Scientist: The target is a DUF1795 domain-containing protein from Sphingomonadaceae: MIHTASGFRFPAQVAGFTRMKERGSDPSGEYVAIGYERQIGQDDQIIVRIAIVHLVDMTAAEHYTIMKSVAMSHFSAVSVLSETRFSIGGQPDIPGYRGVFAGERGDHSWRFSLTTVDFGFWDGRLASAYPAGRAREAESALDGLLSAFRWQRPVTRVE

The starting binder is a nanobody: QVQLVESGGGLVQAGGSLRLSCAASGFTSNIFQMGWYRQAPGKEREFVAAINWSDGKTYYADSVKGRFTISRDNAKNTVYLQMNSLKPEDTAVYYCAVLKQFGDDIFYFIPYWGQGTQVTVSS

A model of the two together, with the target as the first chain:
């Protein structure tokens, strides 16, 4: 699948993840989000949501800050396990911001991972929540996805 | 079209109080959260407070806990920030933020900013 406005490619499969039918979109084409799923263990799966979005007057660091607030609002007793800056795909020209958090929901312990990526005009976002008991497998799968996903800089027409 | 209009900023002496408000229009439904962020000159924009639209759960930055209170009026799509015990460090442009939900999953959100309102706290 290709997001027409940005040219960003959402492959049917990547790093053991399969593209879901579930999607979110904005009629203007300035936002698209696609779910990806992967089996972890015999009866469990991880779901990650990958979005490409144009945000007016908002930096990727600000994008991360707001979405962190969103993620925290879905859990209680939230704590920060890690927050880092990185270059996606090892490229120094594509900065990213990543957090891993712990929280409680429905009498269960969860972790959630949030990543934003600065493509310039477009931002990328990855978000996933998973049971704390599956964190090692889930986080390993997400790391594999970040490494294997071809995070091409979206084609953006300037002016 | 989404529009956010902040008001209530101004000049106040340290120890004083201000009440900010932000009205959202062009949101017919699907507001998930509203909140406040601030930006001092030469600094990055930072989180201040947020409130969930459906259940009213609130979140605060450590620097404002106990001094600032966020509240909402869902019927008016309006969020308020009561700022007490103001300090010169609170001087900033305060931006209203709205998170609009697209799709069925909790992670399909789009953030928007307002244009900001100036708060200046004199010593």
């Amino acid at each position: 699948m290709i997001h027409t406005a940005s040219g960003f490619r959402f492959p049917a499969q990547v790093a053991g993840f399969t593209r879901m039918k579930e999607r979110g979109s904005d009629p203007s084409g300035e936002y698209v989000a696609i779910g990806y799923e992967r089996q972890i263990g015999q009866d469990d799966q991880i779901i990650v949501r990958i979005a490409i979005v144009h945000l007016v007057d908002m930096t990727a660091a600000e994008h991360y800050t707001i979405m962190k607030s969103v993620a925290m609002s879905h859990f209680s007793a939230v704590s920060v396990l890690s927050e880092t800056r990185f270059s996606i795909g090892g490229q120094p020209d594509i900065p990213g911001y990543r957090g891993v958090f712990a929280g409680e929901r429905g009498d269960h312990s969860w972790r959630f991972s949030l990543t934003t990526v600065d493509f310039g005009f477009w931002d990328g976002r990855l978000a996933s929540a998973y049971p704390a008991g599956r964190a090692r497998e889930a986080e390993s799968a997400l790391d594999g996805l970040l490494s294997a996903f071809r995070w091409q800089r979206p084609v953006t027409r300037v002016e | 079209q989404v529009q956010l209009v902040e008001s209530g900023g101004g000049l106040v002496q340290a120890g004083g109080s201000l009440r900010l408000s932000c009205a959202a229009s062009g949101f017919t439904s699907n507001i998930f959260q509203m909140g406040w962020y601030r930006q001092a000159p030469g600094k990055e924009r930072e989180f201040v407070a947020a409130i969930n639209w459906s259940d009213g759960k609130t979140y605060y930055a450590d620097s404002v806990k106990g001094r600032f209170t966020i509240s909402r009026d869902n019927a008016k799509n309006t969020v308020y920030l009561q700022m007490n015990s103001l300090k010169p460090e609170d001087t900033a442009v305060y931006y209203c933020a709205v998170l609009k939900q697209f799709g069925d999953d909790i992670f399909y959100f789009i953030p928007y900013w307002g244009q900001g309102t100036q708060v200046t706290v004199s010593s």

With each chain numbered sequentially, how does it sit?

Colleague: Its CDR3 loop lies across the target's strands and adjoining helical residues, with binder Phe107 and Phe109 making backbone hydrogen bonds to target Arg125. CDR1, CDR2 and the framework meet the target's helical stretch from Glu62 to His74. All structures and binding effects here are computed, not measured.

Scientist: Binder Ile110 rests against target Tyr31. Does isoleucine 110 to phenylalanine affect binding at all?

Colleague: Yes, it greatly weakens predicted binding. No reliable placement emerges, perhaps because a rigid ring fits poorly beside target Tyr31.

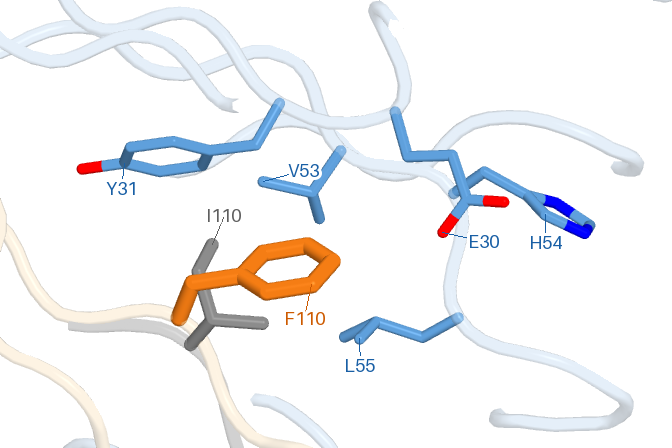
Isoleucine 110 to phenylalanine, with the old side chain gray, the new orange, and target residues including Tyr31, Val53 and Leu55 blue. Each close-up shows one of several predicted models, with close polar atoms joined by dashes; a bond that most other predictions lack is treated as absent in the text.

Scientist: Binder Ile106 touches target His74, and binder Tyr108 covers target Glu22, Gly24, Ala33 and Arg49. True or false: isoleucine 106 to tyrosine with tyrosine 108 to threonine weakens binding.

Colleague: False; predicted binding is about equal. The new tyrosine keeps the His74 contact, while threonine only grazes target Tyr31. Added framework hydrogen bonds to target Ser69 and Glu62 may compensate.

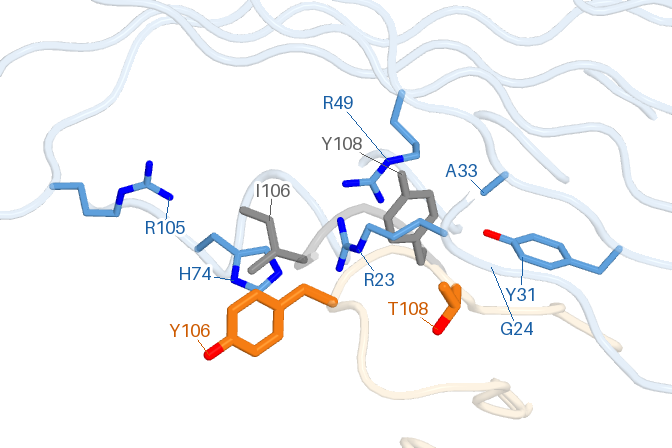
Isoleucine 106 to tyrosine and tyrosine 108 to threonine, with target Tyr31, Arg49 and His74.

Scientist: Binder Asp105 forms a salt bridge with target Arg49 but lies near Glu22; binder Phe109 contacts target Met67 and Val70. Is aspartate 105 to serine with phenylalanine 109 to tyrosine likely to make it stickier?

Colleague: Yes, it is predicted to be stickier, and becomes the parent sequence. Serine gives up the salt bridge, while binder Tyr109 and Tyr108 gain hydrogen bonds to target His74 and Glu22, respectively. Those bonds or reduced repulsion from Glu22 may help, but neither replacement is isolated.

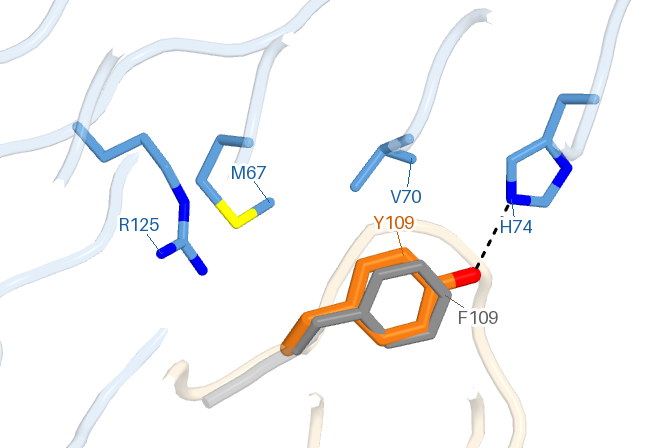
Phenylalanine 109 to tyrosine, with target Met67, Val70, His74 and Arg125.

Scientist: Given those contacts with target Met67, Val70 and His74, is tyrosine 109 to threonine an upgrade?

Colleague: Yes, a large predicted upgrade, and it carries forward. Threonine keeps only the backbone bond to target Arg125. Binder Phe102 gains a backbone bond to target Ser25, and binder Ser105 and Ile106 settle against target Arg49 and Val70, so the whole loop may seat better.

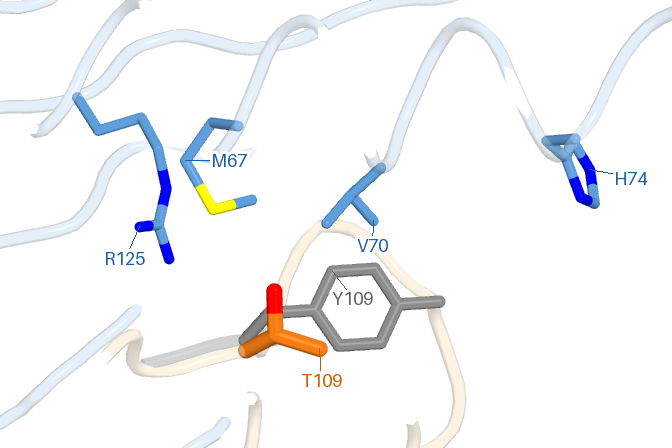
Tyrosine 109 to threonine, with target Met67, Val70, His74 and Arg125.

Scientist: Binder Tyr108 bonds to target Glu22 and covers nearby strands; binder Tyr112 brushes target Met58. In your view, does tyrosine 108 to glutamine with tyrosine 112 to arginine improve binding?

Colleague: No, modelled binding stays roughly level. Glutamine retains the bond and contact with target Arg49, which may suffice. Arginine only skims target Val56 and Met58.

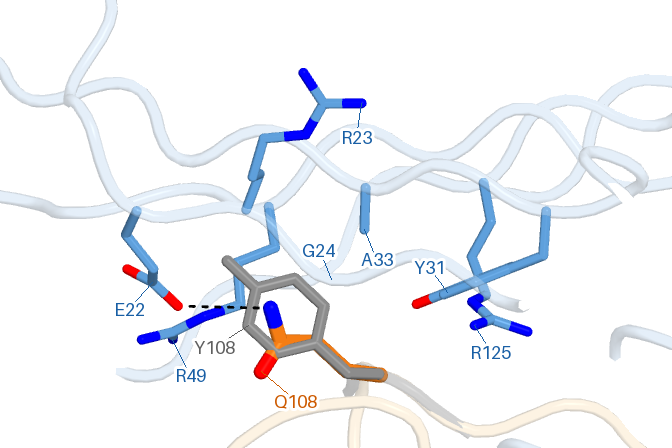
Tyrosine 108 to glutamine, with target Glu22, Ala33 and Arg49.

Scientist: Binder Ile110 now touches target Asp26 and Tyr31. Does isoleucine 110 to arginine do anything to binding?

Colleague: Not really; the prediction is neutral. Arginine forms salt bridges with target Asp26 and Glu30, lies against Tyr31 and Val53, and bonds to the His54 backbone. The cost of immobilizing and dehydrating it may cancel those gains.

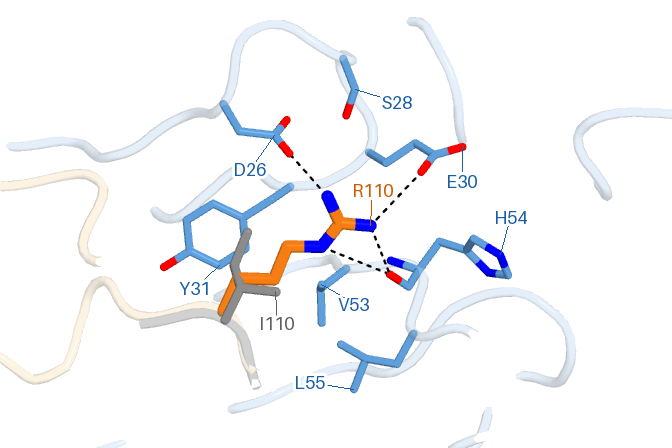
Isoleucine 110 to arginine, with target Asp26, Glu30, Tyr31 and His54.

Scientist: Binder Leu99 meets target Ile66 and Val70, and binder Ser105 meets target Arg49. True or false: leucine 99 to phenylalanine with serine 105 to threonine weakens binding.

Colleague: True, predicted binding falls sharply, with no dependable bound arrangement. The ring may crowd the target helix, though threonine could also be responsible.

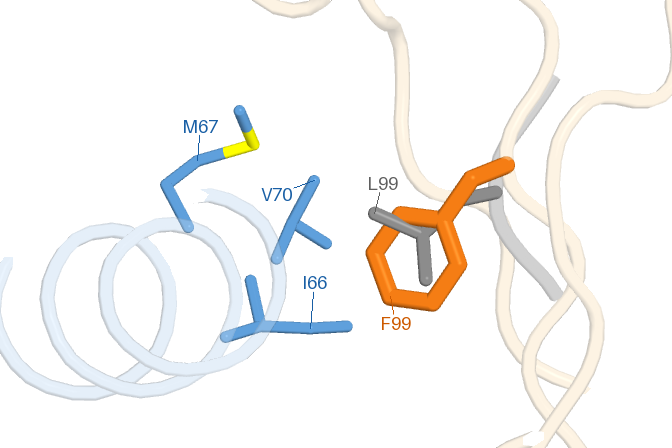
Leucine 99 to phenylalanine, with target Ile66, Met67 and Val70.

Scientist: Binder Tyr108 spans target Glu22 through Gly24, Ala33 and Arg49. Is tyrosine 108 to valine likely to be stickier?

Colleague: No, it is expected to be less sticky. Valine touches target Tyr31, Ala33 and Arg49 but loses Glu22 through Gly24, and binder Phe102 leaves target Ser25. Shorter reach may matter, though the earlier threonine variant tolerates it in another background.

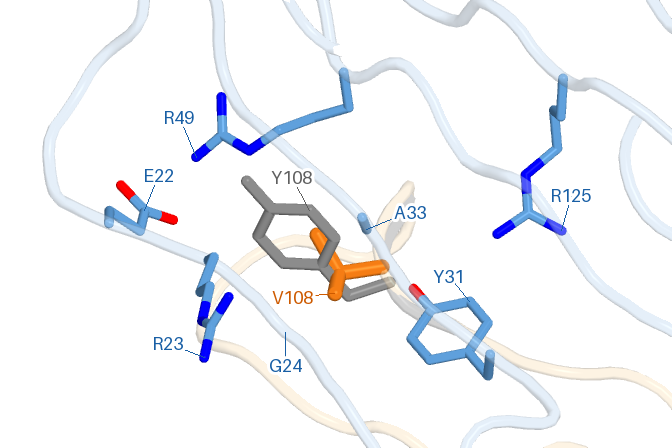
Tyrosine 108 to valine, with target Glu22, Tyr31, Ala33 and Arg49.

Scientist: Binder Phe32 grazes target Val70, while binder Tyr59 rests on target Ser73 and bonds to its backbone. Is phenylalanine 32 to tryptophan with tyrosine 59 to glycine an upgrade?

Colleague: No, a large predicted downgrade. Tryptophan sits against target Val70, but glycine makes no lasting contact. Losing the hold on Ser73 is a plausible cause, although tryptophan's bulk could contribute.

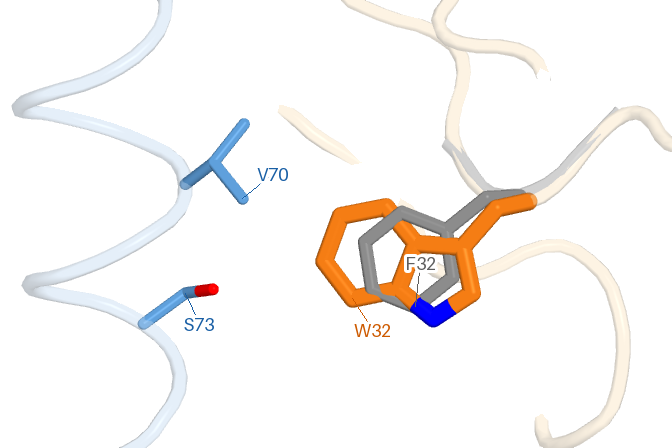
Phenylalanine 32 to tryptophan, with target Val70 and Ser73.

Scientist: Binder Thr109 offers just its backbone bond to target Arg125. Does threonine 109 to tryptophan change binding?

Colleague: Not really, by the prediction. Tryptophan keeps that bond and adds packing against target Ile66, Met67, Val70 and Arg125. Binder Leu99, Phe102 and Ser105 each lose a contact, suggesting a trade between local packing and the loop's overall fit.

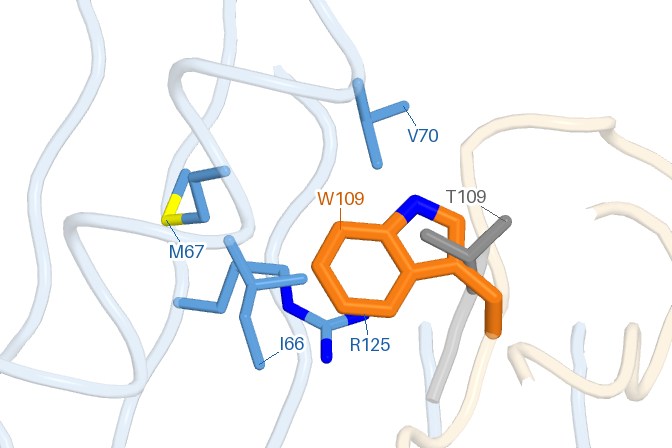
Threonine 109 to tryptophan, with target Ile66, Met67, Val70 and Arg125.

Scientist: Binder Leu99 contacts target Ile66 and Val70; binder Ile110 contacts target Asp26 and Tyr31. True or false: leucine 99 to arginine with isoleucine 110 to asparagine weakens binding.

Colleague: True, computed binding is far worse, and the variant finds no convincing position. Burying a charge against that hydrophobic helix patch may be costly, but asparagine's share is unknown.

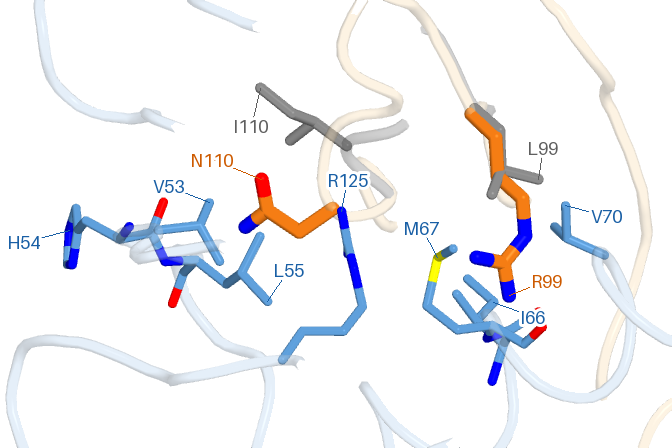
Leucine 99 to arginine and isoleucine 110 to asparagine, overlaid on the parent's pose, with target Leu55, Ile66 and Val70.

Scientist: Binder Tyr59 and Tyr108 hydrogen-bond to target Ser73 and Glu22, respectively. Would you expect tyrosine 59 to glutamate with tyrosine 108 to phenylalanine to stick better?

Colleague: No, predicted binding worsens. Glutamate scarcely reaches target Ser73, while phenylalanine keeps most of the packing without the bond. The weaker helix contact may be the larger cost, though the two are not separated.

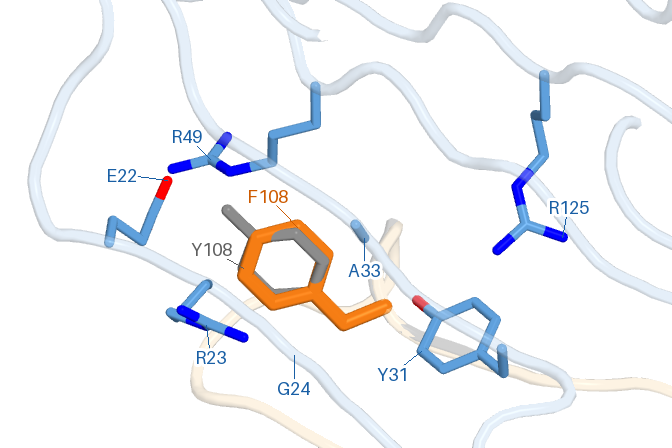
Tyrosine 108 to phenylalanine, with target Glu22, Arg23, Ala33 and Arg49.

Scientist: At those same contacts with target Ser73 and Glu22, is tyrosine 59 to leucine with tyrosine 108 to glutamine likely to be stickier?

Colleague: No, predicted binding is essentially unchanged. Leucine lies against target Met72 and Ser73, and glutamine against Arg49, here without bonding to Glu22. Binder Lys57 picks up a bond to the target's Ser73 backbone, possibly standing in for tyrosine.

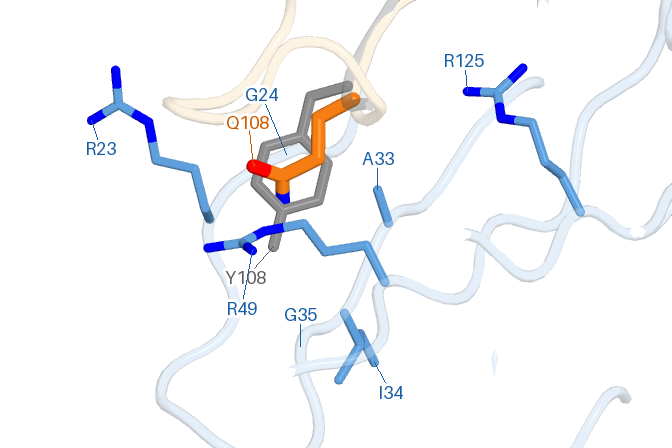
Tyrosine 108 to glutamine, with target Arg23, Ala33 and Arg49.

Scientist: Binder Phe32 brushes target Val70, binder Leu99 touches target Ile66 and Val70, and binder Tyr108 bonds to target Glu22. Is combining phenylalanine 32 to tyrosine, leucine 99 to valine and tyrosine 108 to phenylalanine an upgrade?

Colleague: Yes, a predicted upgrade, and the new parent sequence. Tyrosine skims target Val70 and His74, valine keeps Val70, and phenylalanine covers Glu22 through Gly24, Ala33 and Arg49. Binder Phe107 gains contact with target Ala129. A smaller residue at binder position 99 may ease the fit, but no replacement earns sole credit.

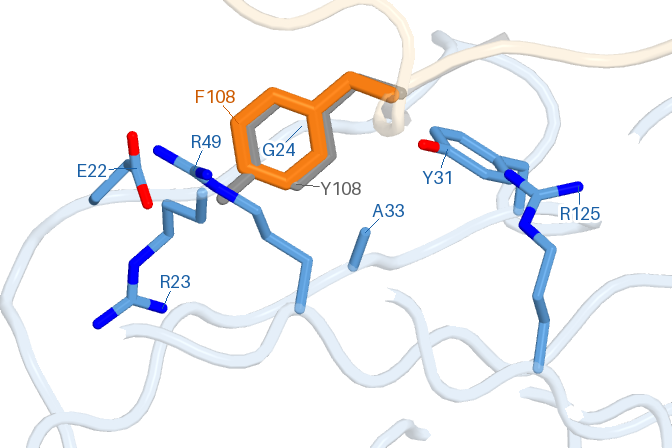
Tyrosine 108 to phenylalanine, with target Glu22, Gly24, Ala33 and Arg49.

Scientist: Binder Tyr59 holds target Ser73, and binder Ile110 touches target Tyr31. Does tyrosine 59 to histidine with isoleucine 110 to valine affect binding?

Colleague: Yes, it strengthens modelled binding, and both carry forward. Histidine hydrogen-bonds to the backbone and side chain of target Ser69 and nestles against Met72 and Ser73. Valine keeps target Tyr31. The compact polar ring may suit those serines, though valine could contribute too.

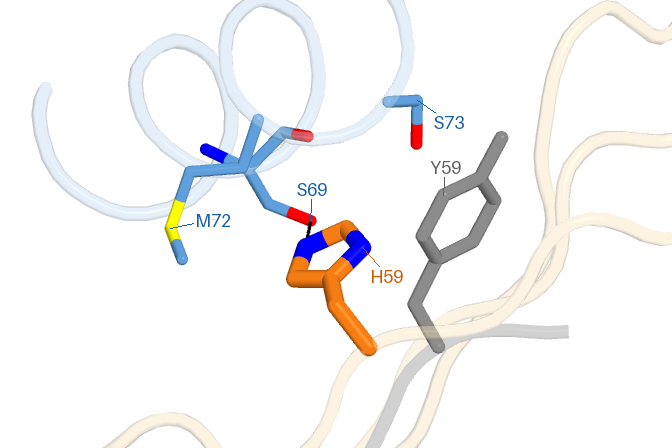
Tyrosine 59 to histidine, with target Ser69, Met72 and Ser73.

Scientist: Binder Phe102 covers target Ser25, Asp26 and Tyr31, which binder Val110 also touches. True or false: phenylalanine 102 to tyrosine with valine 110 to lysine weakens binding.

Colleague: False; it is predicted to bind about as well, so the parent sequence stays. Tyrosine adds target Pro27, while lysine pairs with target Asp26 and lies along Tyr31, Val53 and Leu55. As with arginine, dehydration may offset the salt bridge.

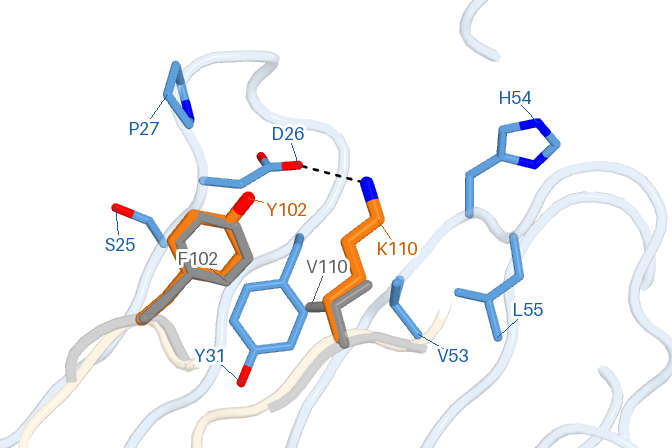
Phenylalanine 102 to tyrosine and valine 110 to lysine, with target Asp26, Pro27, Tyr31 and Leu55.

Scientist: Which design is best overall?

Colleague: The one carrying Tyr32, His59, Val99, Ser105, Phe108, Thr109 and Val110. Its modelled interface is confident, and its predicted binding is far better than at the start: QVQLVESGGGLVQAGGSLRLSCAASGFTSNIYQMGWYRQAPGKEREFVAAINWSDGKTHYADSVKGRFTISRDNAKNTVYLQMNSLKPEDTAVYYCAVVKQFGDSIFFTVPYWGQGTQVTVSS

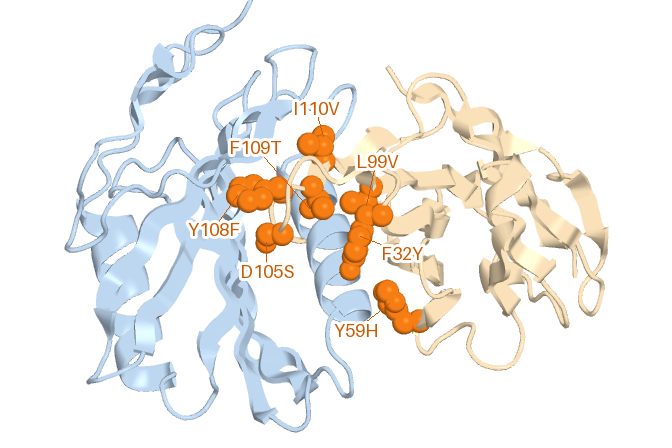
The final complex, with the target pale blue, the binder pale orange and the replaced side chains as orange spheres.

Scientist: What does this target want from a binder?

Colleague: The predictions favor aromatic CDR3 residues over the target's strands: binder Phe102 on target Tyr31, binder Phe107 on target Ala127 through Ala129, and binder Phe108 on target Ala33 and Arg49. Binder positions 107 and 109 hold target Arg125 through their backbones. At 109, threonine beats tyrosine but ties with tryptophan, so size alone is no guide.

Along the target helix, they favor designs with a modest aliphatic residue at binder 99 and a side chain at binder 59 that packs and hydrogen-bonds, supported by framework Tyr37, Arg45 and Trp113. A small aliphatic residue suffices at binder 110, where salt bridges bring no clear gain.

They disfavor phenylalanine at binder 110 and valine at 108. Phenylalanine or arginine at 99, and glycine or glutamate at 59, also look risky, though that evidence comes only from paired replacements.